# Side-chain changes in a minibinder against a PDZ domain-containing protein

The target is a PDZ domain-containing protein from Gammaproteobacteria.

Target sequence: MSLSLEGIGAVLQSDNEHVKIVRLVPAGPAEKSKQLAPADKIVGVGQANDNMVDVIGWRLDEVVKLIRGPKGSVVRLEVIPATNAPNDQKSKVVAITREAVKLEEQAAKKSVLKLDHQGQS

Starting binder: PSVQDRIERAARRLMRRLRREREENANEEDLGPEPYEFEVYDPDEEGEEEILVAELTIYVDLLTGRDSFNPFLYA

Folding the sequences together gives this model.
Amino acid sequence: MSLSLEGIGAVLQSDNEHVKIVRLVPAGPAEKSKQLAPADKIVGVGQANDNMVDVIGWRLDEVVKLIRGPKGSVVRLEVIPATNAPNDQKSKVVAITREAVKLEEQAAKKSVLKLDHQGQS
Amino acid sequence: PSVQDRIERAARRLMRRLRREREENANEEDLGPEPYEFEVYDPDEEGEEEILVAELTIYVDLLTGRDSFNPFLYA
Repeated sequence: MSLSLEGIGAVLQSDNEHVKIVRLVPAGPAEKSKQLAPADKIVGVGQANDNMVDVIGWRLDEVVKLIRGPKGSVVRLEVIPATNAPNDQKSKVVAITREAVKLEEQAAKKSVLKLDHQGQS
Repeated sequence: PSVQDRIERAARRLMRRLRREREENANEEDLGPEPYEFEVYDPDEEGEEEILVAELTIYVDLLTGRDSFNPFLYA
């Protein structure tokens, strides 16, 4: 439970005013959908059938909170595909059913940084 | 503070430490940007588990002096 994430299985970073997909977690729902790819830019997030929220200019952690959610629930992402021509802002909407995504440790390739305990500072 | 704020604060402290260590061990052939990659763990309140919350890349550039970091969050 503490070693898994309920979401779509995507790794995200800020890219100026956009949130960009860096990669997809193997076997996660985003990867299995085959509708998302690295370098796609997320410009909107919508819960189930609600209106899309424009997330351009949002902090990365704010967007992540909208995308995470209970397994089995649906989130829709509006993305500008990485394959678009430069300056082409055409977007598509992708619906993903959230899952419990297991995040595997990669200690052999990367060092570890442990954060201070929250709530005590 | 948000998880992102705590990550960024830790990244700045770590970046300073990495710069000092690299400067102490630097040679003339290896001054360009060097990435250091981290998996970032956040312990829960009880301390029972460490939860993987992010990845972090830190760049130390002895040639330009412009160090940086780039957090990646899981969604």

All structures and binding outcomes described here come from computation, not from experiment.

## 1. Leu73Phe

Binder Leu73 pairs its backbone with target Leu12 and rests against target Leu60, Asp61 and Val64. With phenylalanine, predicted binding is about the same. The ring keeps these contacts, suggesting room for either hydrophobic side chain. The starting design remains the reference, the best design so far, on which each mutant is built and which only a predicted gain replaces.

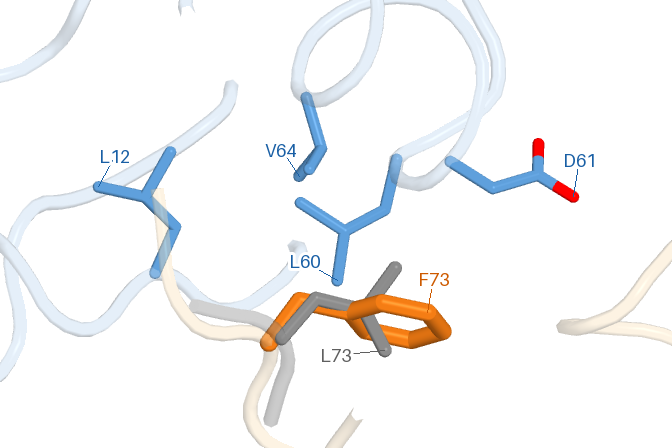
Leu73Phe with target Leu12, Leu60, Asp61 and Val64, showing the old side chain in gray, the new in orange and the target residues in blue. Throughout, dashed lines are the polar contacts of just the one model drawn; the text counts only contacts that most of the models share.

## 2. Glu55Val

Glu55, in the binder's second strand, forms salt bridges with target Arg23 and Lys110. Valine brings a large predicted loss. The binder can no longer be placed reliably, probably because valine offers those basic residues no opposite charge.

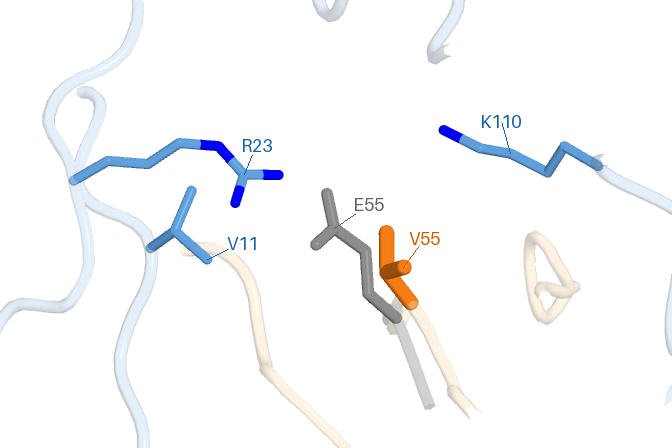
Glu55Val with target Val11, Arg23 and Lys110.

## 3. Phe38Val, Glu39Met and Tyr41Asn

In the binder's first strand, Phe38 touches target Ser111 and Leu113, Glu39 meets target Glu105, Gln106 and Lys110, and Tyr41 lies against target Val112. The modelled interaction gets weaker. Positions 39 and 41 keep their backbone pairing, but binder Val38 and Leu14 both lose target Leu113. Thinner hydrophobic cover may contribute, though no change is isolated.

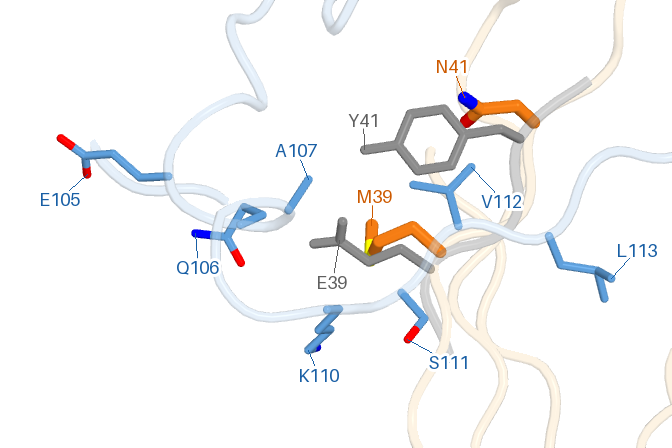
Glu39Met and Tyr41Asn with target Glu105 to Ala107 and Lys110 to Leu113.

## 4. Gln4Pro

Gln4, early in the binder's helix, touches target Asp61 and hydrogen-bonds to its backbone. Proline is strongly disfavored by the calculation, and no dependable bound arrangement emerges. It cannot donate a hydrogen bond and may also distort the start of the helix.

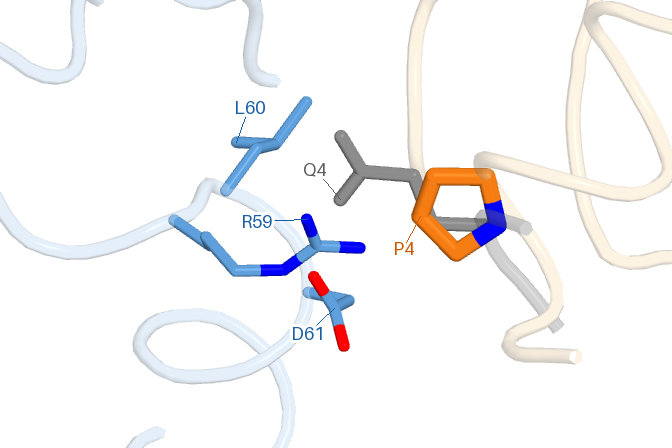
Gln4Pro with target Arg59, Leu60 and Asp61.

## 5. Glu39Arg and Asn70Glu

Binder Glu39 sits near the like charge of target Glu105, while Asn70, in the binder's third strand, hydrogen-bonds to target Gln13. The pair is expected to help, and this mutant becomes the reference. Arg39 bonds to the backbone of target Glu104, and Glu70 only grazes target Gln13. A like-charge pairing disappears, but this comparison cannot show which change matters.

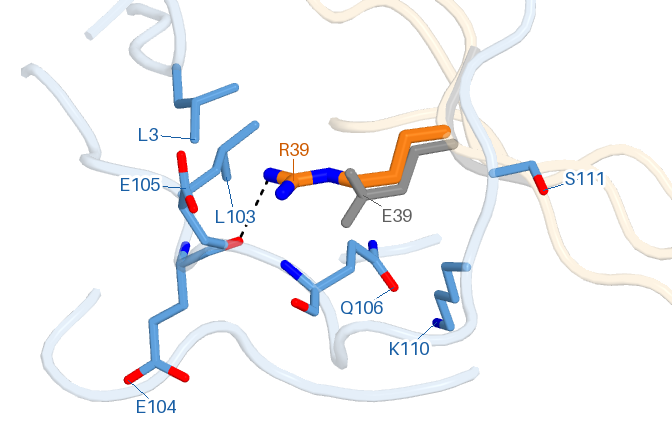
Glu39Arg with target Leu3, Leu103 to Gln106, Lys110 and Ser111.

## 6. Pro71Leu

Binder Pro71 makes only glancing contact with target Leu12, Gln13 and Leu60. Predicted binding is stronger with leucine, which joins the reference. Its contacts are just as marginal and do not explain the gain. Proline fits poorly in strands, so removing it may steady the binder's last strand.

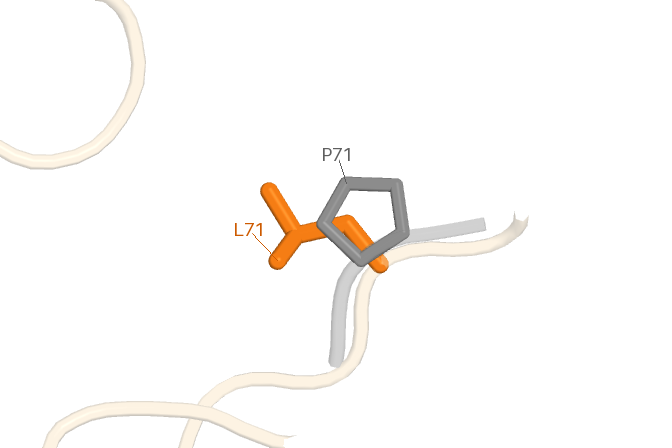
Pro71Leu, with no target residue near enough to draw.

## 7. Arg6Pro, Tyr41Phe and Pro43His

Arg6, in the binder's helix, bonds to the backbone of target Asp116. Binder Tyr41 touches target Met1 and Val112, and binder Pro43 touches target His117. The calculation shows no clear preference. Pro6 now meets target His117, Phe41 adds target Leu3, and His43 has no lasting contact, so gains and losses may cancel.

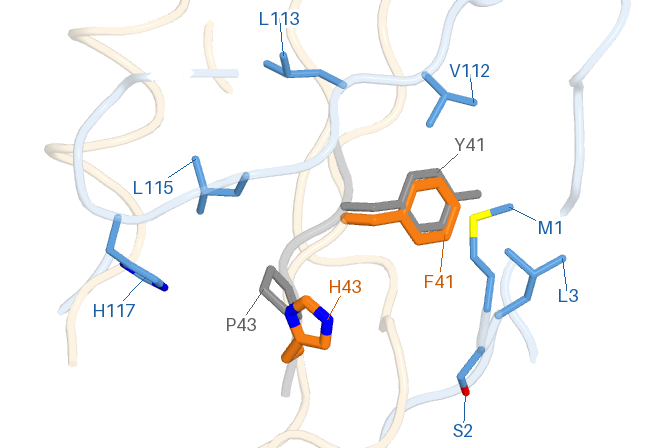
Tyr41Phe and Pro43His with target Met1 to Leu3, Val112, Leu113, Leu115 and His117.

## 8. Val3Ile and Glu49Asp

Binder Val3, in the helix, brushes target Leu115, and binder Glu49, in a loop, brushes target Met1 and Ser2. The modelled interaction is essentially unchanged. Ile3 stays peripheral and Asp49 makes no consistent contact, so these conservative changes probably have little to act on.

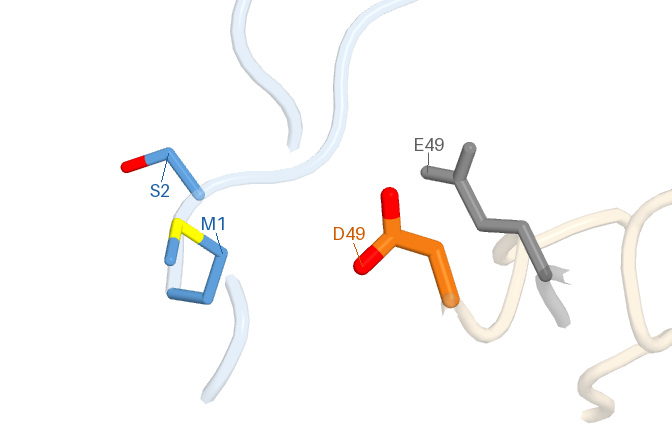
Glu49Asp with target Met1 and Ser2.

## 9. Phe38Ile, Glu50Lys and Glu55Ile

Binder Phe38 covers target Ser111 and Leu113. In the binder's second strand, Glu50 forms a salt bridge with target Lys114, as Glu55 does with target Arg23 and Lys110. Predicted binding is much weaker. Ile38 and Ile55 disengage, and Lys50 only skims target Leu3. Losing Glu55 could be enough, judging by mutant 2, although the other changes may add to it.

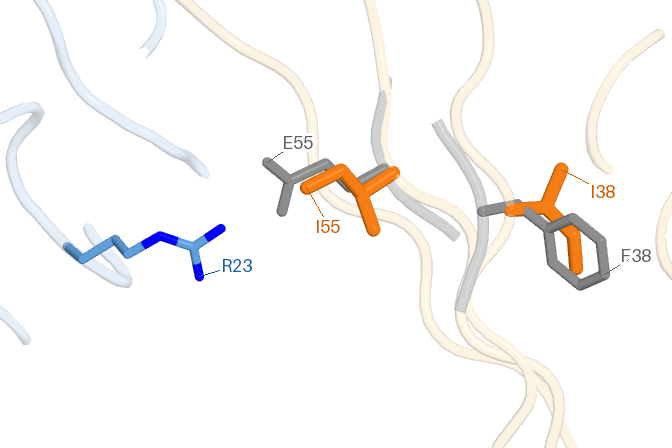
Phe38Ile and Glu55Ile with target Arg23, the old binder overlaid on the new pose.

## 10. Arg39Glu

Binder Arg39 lies against target Glu105, Gln106 and Lys110. Restoring glutamate gives neither a predicted gain nor a loss, so the reference keeps arginine. Glu39 bonds to the backbone of target Gln106 and preserves the pairing with target Ser111 and Leu113. Charge here seems unimportant, which hints that Asn70Glu mattered in mutant 5.

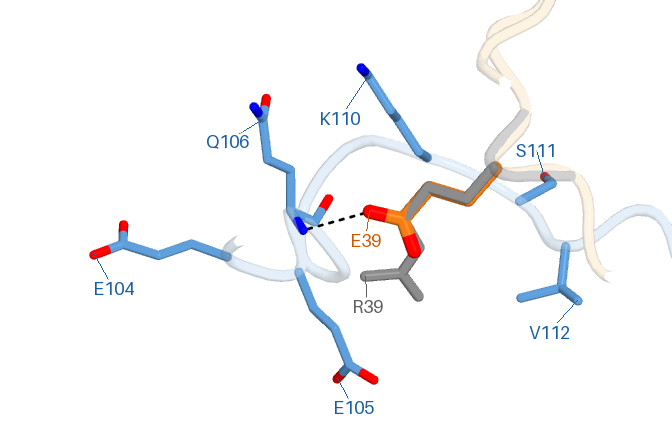
Arg39Glu with target Glu104 to Gln106 and Lys110 to Val112.

## 11. Glu37Tyr and Glu55Asp

Binder Glu37 leans on target Lys110 and pairs with the backbone of target Ser111, while binder Glu55 bridges target Arg23 and Lys110. Predicted binding holds about level. Both new residues keep these contacts. Set beside valine and isoleucine, aspartate suggests that position 55 needs negative charge more than a particular length.

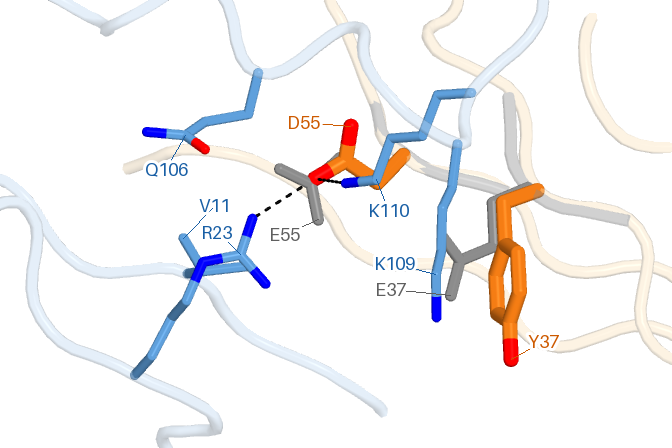
Glu37Tyr and Glu55Asp with target Val11, Arg23, Gln106, Lys109 and Lys110.

## 12. Glu37Trp and Val40Ile

In the binder's first strand, Glu37 touches target Lys110 and Val40 sits against target Leu113 and Leu115. Together the changes are expected to hurt. Both positions keep their partners, but binder Phe38 loses target Leu113. Extra bulk from either change may displace that ring.

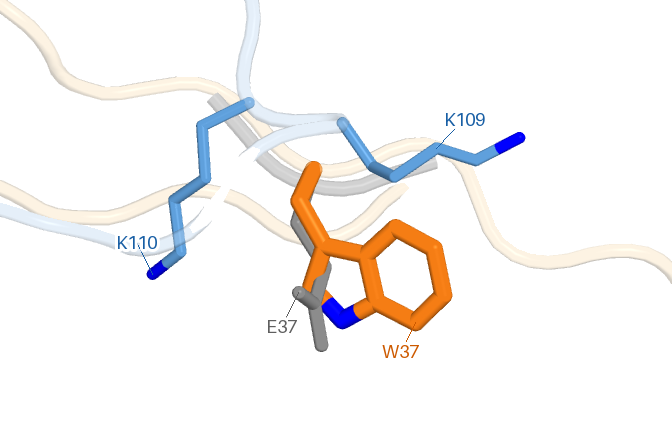
Glu37Trp with target Lys109 and Lys110.

## 13. Arg13Met, Thr57Val and Leu73Phe

Arg13, in the binder's helix, hardly reaches target Ser121, and Thr57, in its second strand, has no regular partner. Binder Leu73 rests on target Leu60, Asp61 and Val64. The mutant is favored by the calculation and becomes the reference.

Met13 and Val57 make no steady target contact, and Phe73 keeps leucine's partners. Binder Val3 and Gln4 gain contacts around target Leu60 and Asp61, while binder Glu50 loses its salt bridge and Ala75 loses target Val64. The helix may seat better, but no one change can be credited, and Leu73Phe alone was neutral earlier.

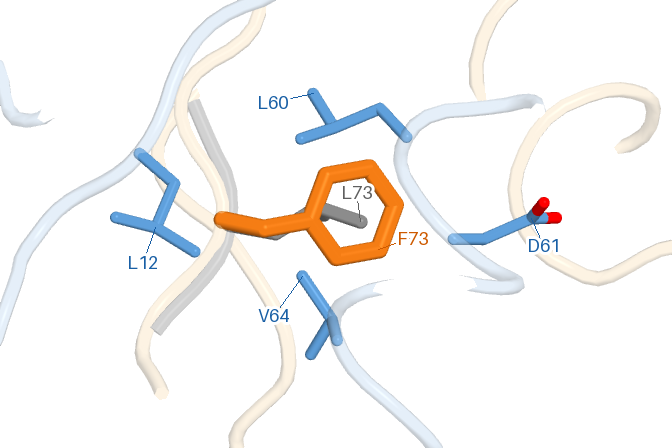
Leu73Phe with target Leu12, Leu60, Asp61 and Val64.

## 14. Ala10Ile, Glu50Arg and Leu56Ile

Binder Ala10 and Leu56 lie at the fringe of target Leu113, and binder Glu50 touches target Met1 and Lys114. The result is a predicted loss. Arg50 leaves Lys114 for target Leu3 and Ser4, and binder Ile7 and Leu14 lose target Leu115 and Leu113, respectively. Charge repulsion or crowding by the isoleucines could be responsible.

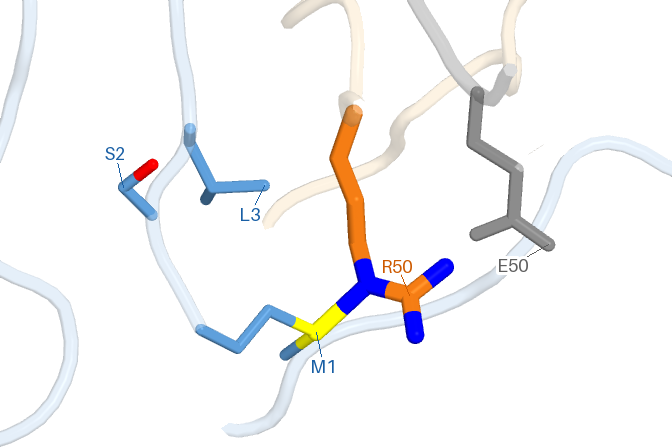
Glu50Arg with target Met1, Ser2 and Leu3, the old binder overlaid on the new pose.

## 15. Pro43Glu and Tyr74Asn

Binder Pro43 touches target Asp116 and His117, and binder Tyr74 nestles among target Leu5, Val11 and Leu103. The modelled interaction weakens. Glu43 hydrogen-bonds to target His117 and the Asn74 backbone to target Arg68, but contact with target Leu5 and Val11 is gone. A small polar residue probably covers that hydrophobic patch poorly, though it is not tested alone.

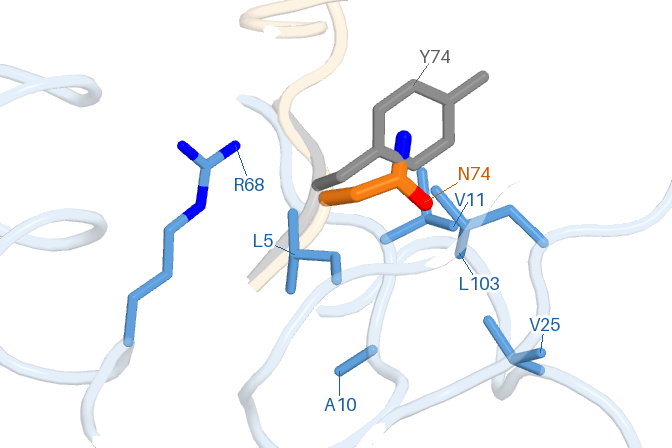
Tyr74Asn with target Leu5, Ala10, Val11, Val25, Arg68 and Leu103.

## 16. Glu50Tyr and Phe73Lys

Binder Glu50 meets target Met1 and Lys114, and binder Phe73 lies on target Leu60, Asp61 and Val64. This combination is expected to hurt badly. Tyr50 retains only Lys114, while Lys73 keeps its backbone pairing but loses Val64. Placing a charge in a largely hydrophobic site is a plausible cause, with the share of Glu50Tyr unknown.

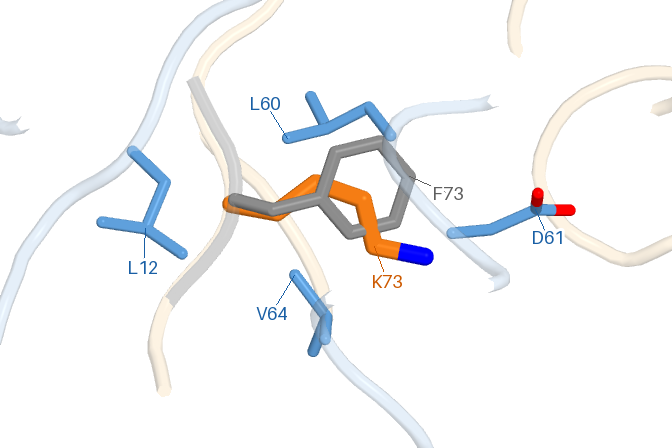
Phe73Lys with target Leu12, Leu60, Asp61 and Val64.

## 17. Asp5Gln and Val53Gln

Asp5, in the binder's helix, forms a salt bridge with target Arg59, and binder Val53 just reaches target Arg68. The calculation disfavors this mutant. Gln53 hydrogen-bonds to Arg68, but Gln5 has no stable partner. The new bonding may not repay the lost charge pair.

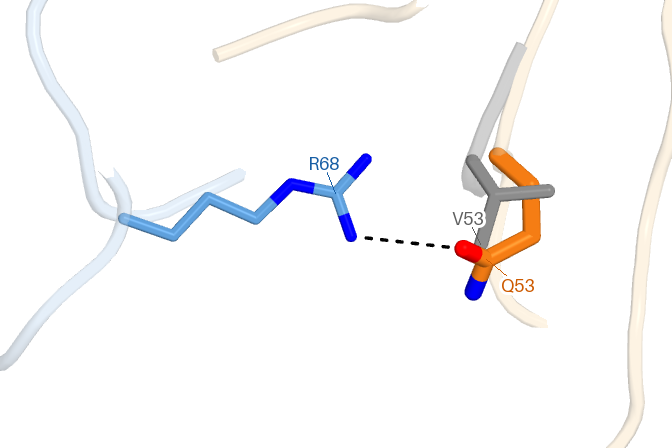
Val53Gln with target Arg68.

## 18. Phe38Leu, Arg39Tyr and Glu70Tyr

Binder Phe38 covers target Ser111 and Leu113. In the current reference, binder Arg39 touches target Leu3, Ala107 and Lys110, and binder Glu70 hydrogen-bonds to target Gln13. Predicted binding is weaker. Tyr39 preserves the strand pairing, but binder Leu38 and Leu14 lose target Leu113, and Tyr70 loses the hydrogen bond. Either loss could contribute.

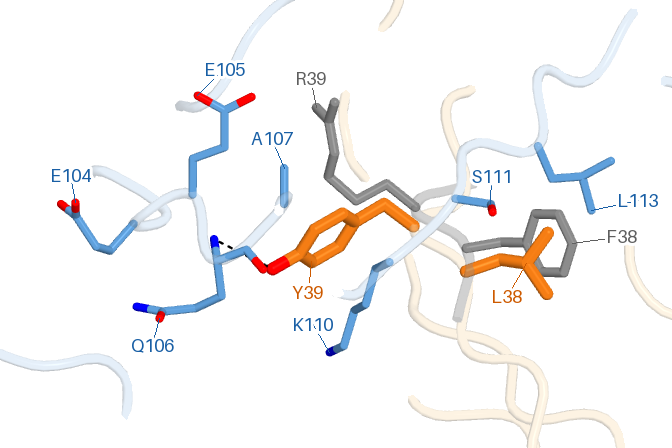
Arg39Tyr and Phe38Leu with target Glu104 to Ala107, Lys110, Ser111 and Leu113.

## 19. Phe38Met, Asp44Leu and Leu52Phe

Binder Phe38 rests on target Ser111 and Leu113, and Asp44, in a binder loop, grazes target His117. Binder Leu52 touches target Leu3 and Leu103, with its backbone bonded to target Arg68. The changes bring a predicted loss. The side chains keep their partners, but the Arg68 bond shifts to binder Val53, and binder Glu37 loses a salt bridge with target Lys110. The contacts point to no single cause.

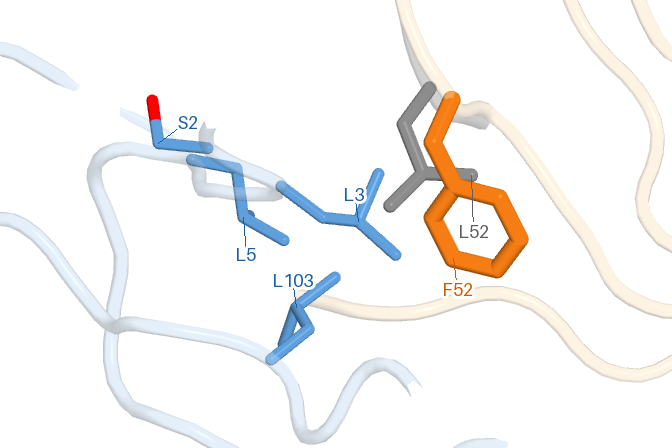
Leu52Phe with target Ser2, Leu3, Leu5 and Leu103.

## The final design

Mutant 13 is the best overall, carrying Arg13Met, Glu39Arg, Thr57Val, Asn70Glu, Pro71Leu and Leu73Phe. Its predicted binding is much stronger than that of the starting design, and its interface is modelled with confidence.

Final binder: PSVQDRIERAARMLMRRLRREREENANEEDLGPEPYEFRVYDPDEEGEEEILVAELVIYVDLLTGRDSFELFFYA

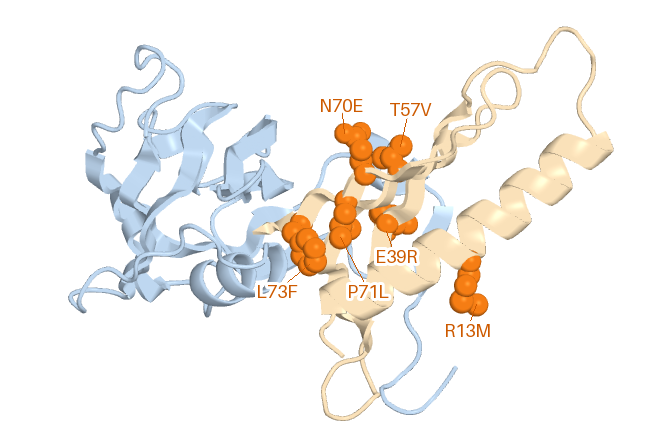
The final complex, with the target in pale blue, the binder in pale orange and side chains that differ from the start as orange spheres.

## What this target wants from a binder

The predictions favor backbone pairing backed by hydrophobic side chains. At the binder's C-terminus, positions 73 and 75 pair along target Ile8 to Leu12. Leucine or phenylalanine suits 73, Tyr74 covers target Leu5, Val11 and Leu103, and leucine is preferred to proline at 71. Binder positions 37 to 41 pair along target Ser111 to Leu115, whose leucines are covered by binder Phe38, Val40, Ile7 and Leu14. Position 39 accepts either charge.

Among polar contacts, the predictions favor an acid at binder position 55, facing target Arg23 and Lys110, and glutamine over proline at position 4, beside target Asp61. Binder Asp5 and Glu70, facing target Arg59 and Gln13, also appear worth keeping.

The clearest things to avoid are a hydrophobic residue at 55 and proline at 4. Replacing Phe38 or Glu50, or putting lysine at 73 or asparagine at 74, also accompanies predicted losses, though always alongside other changes.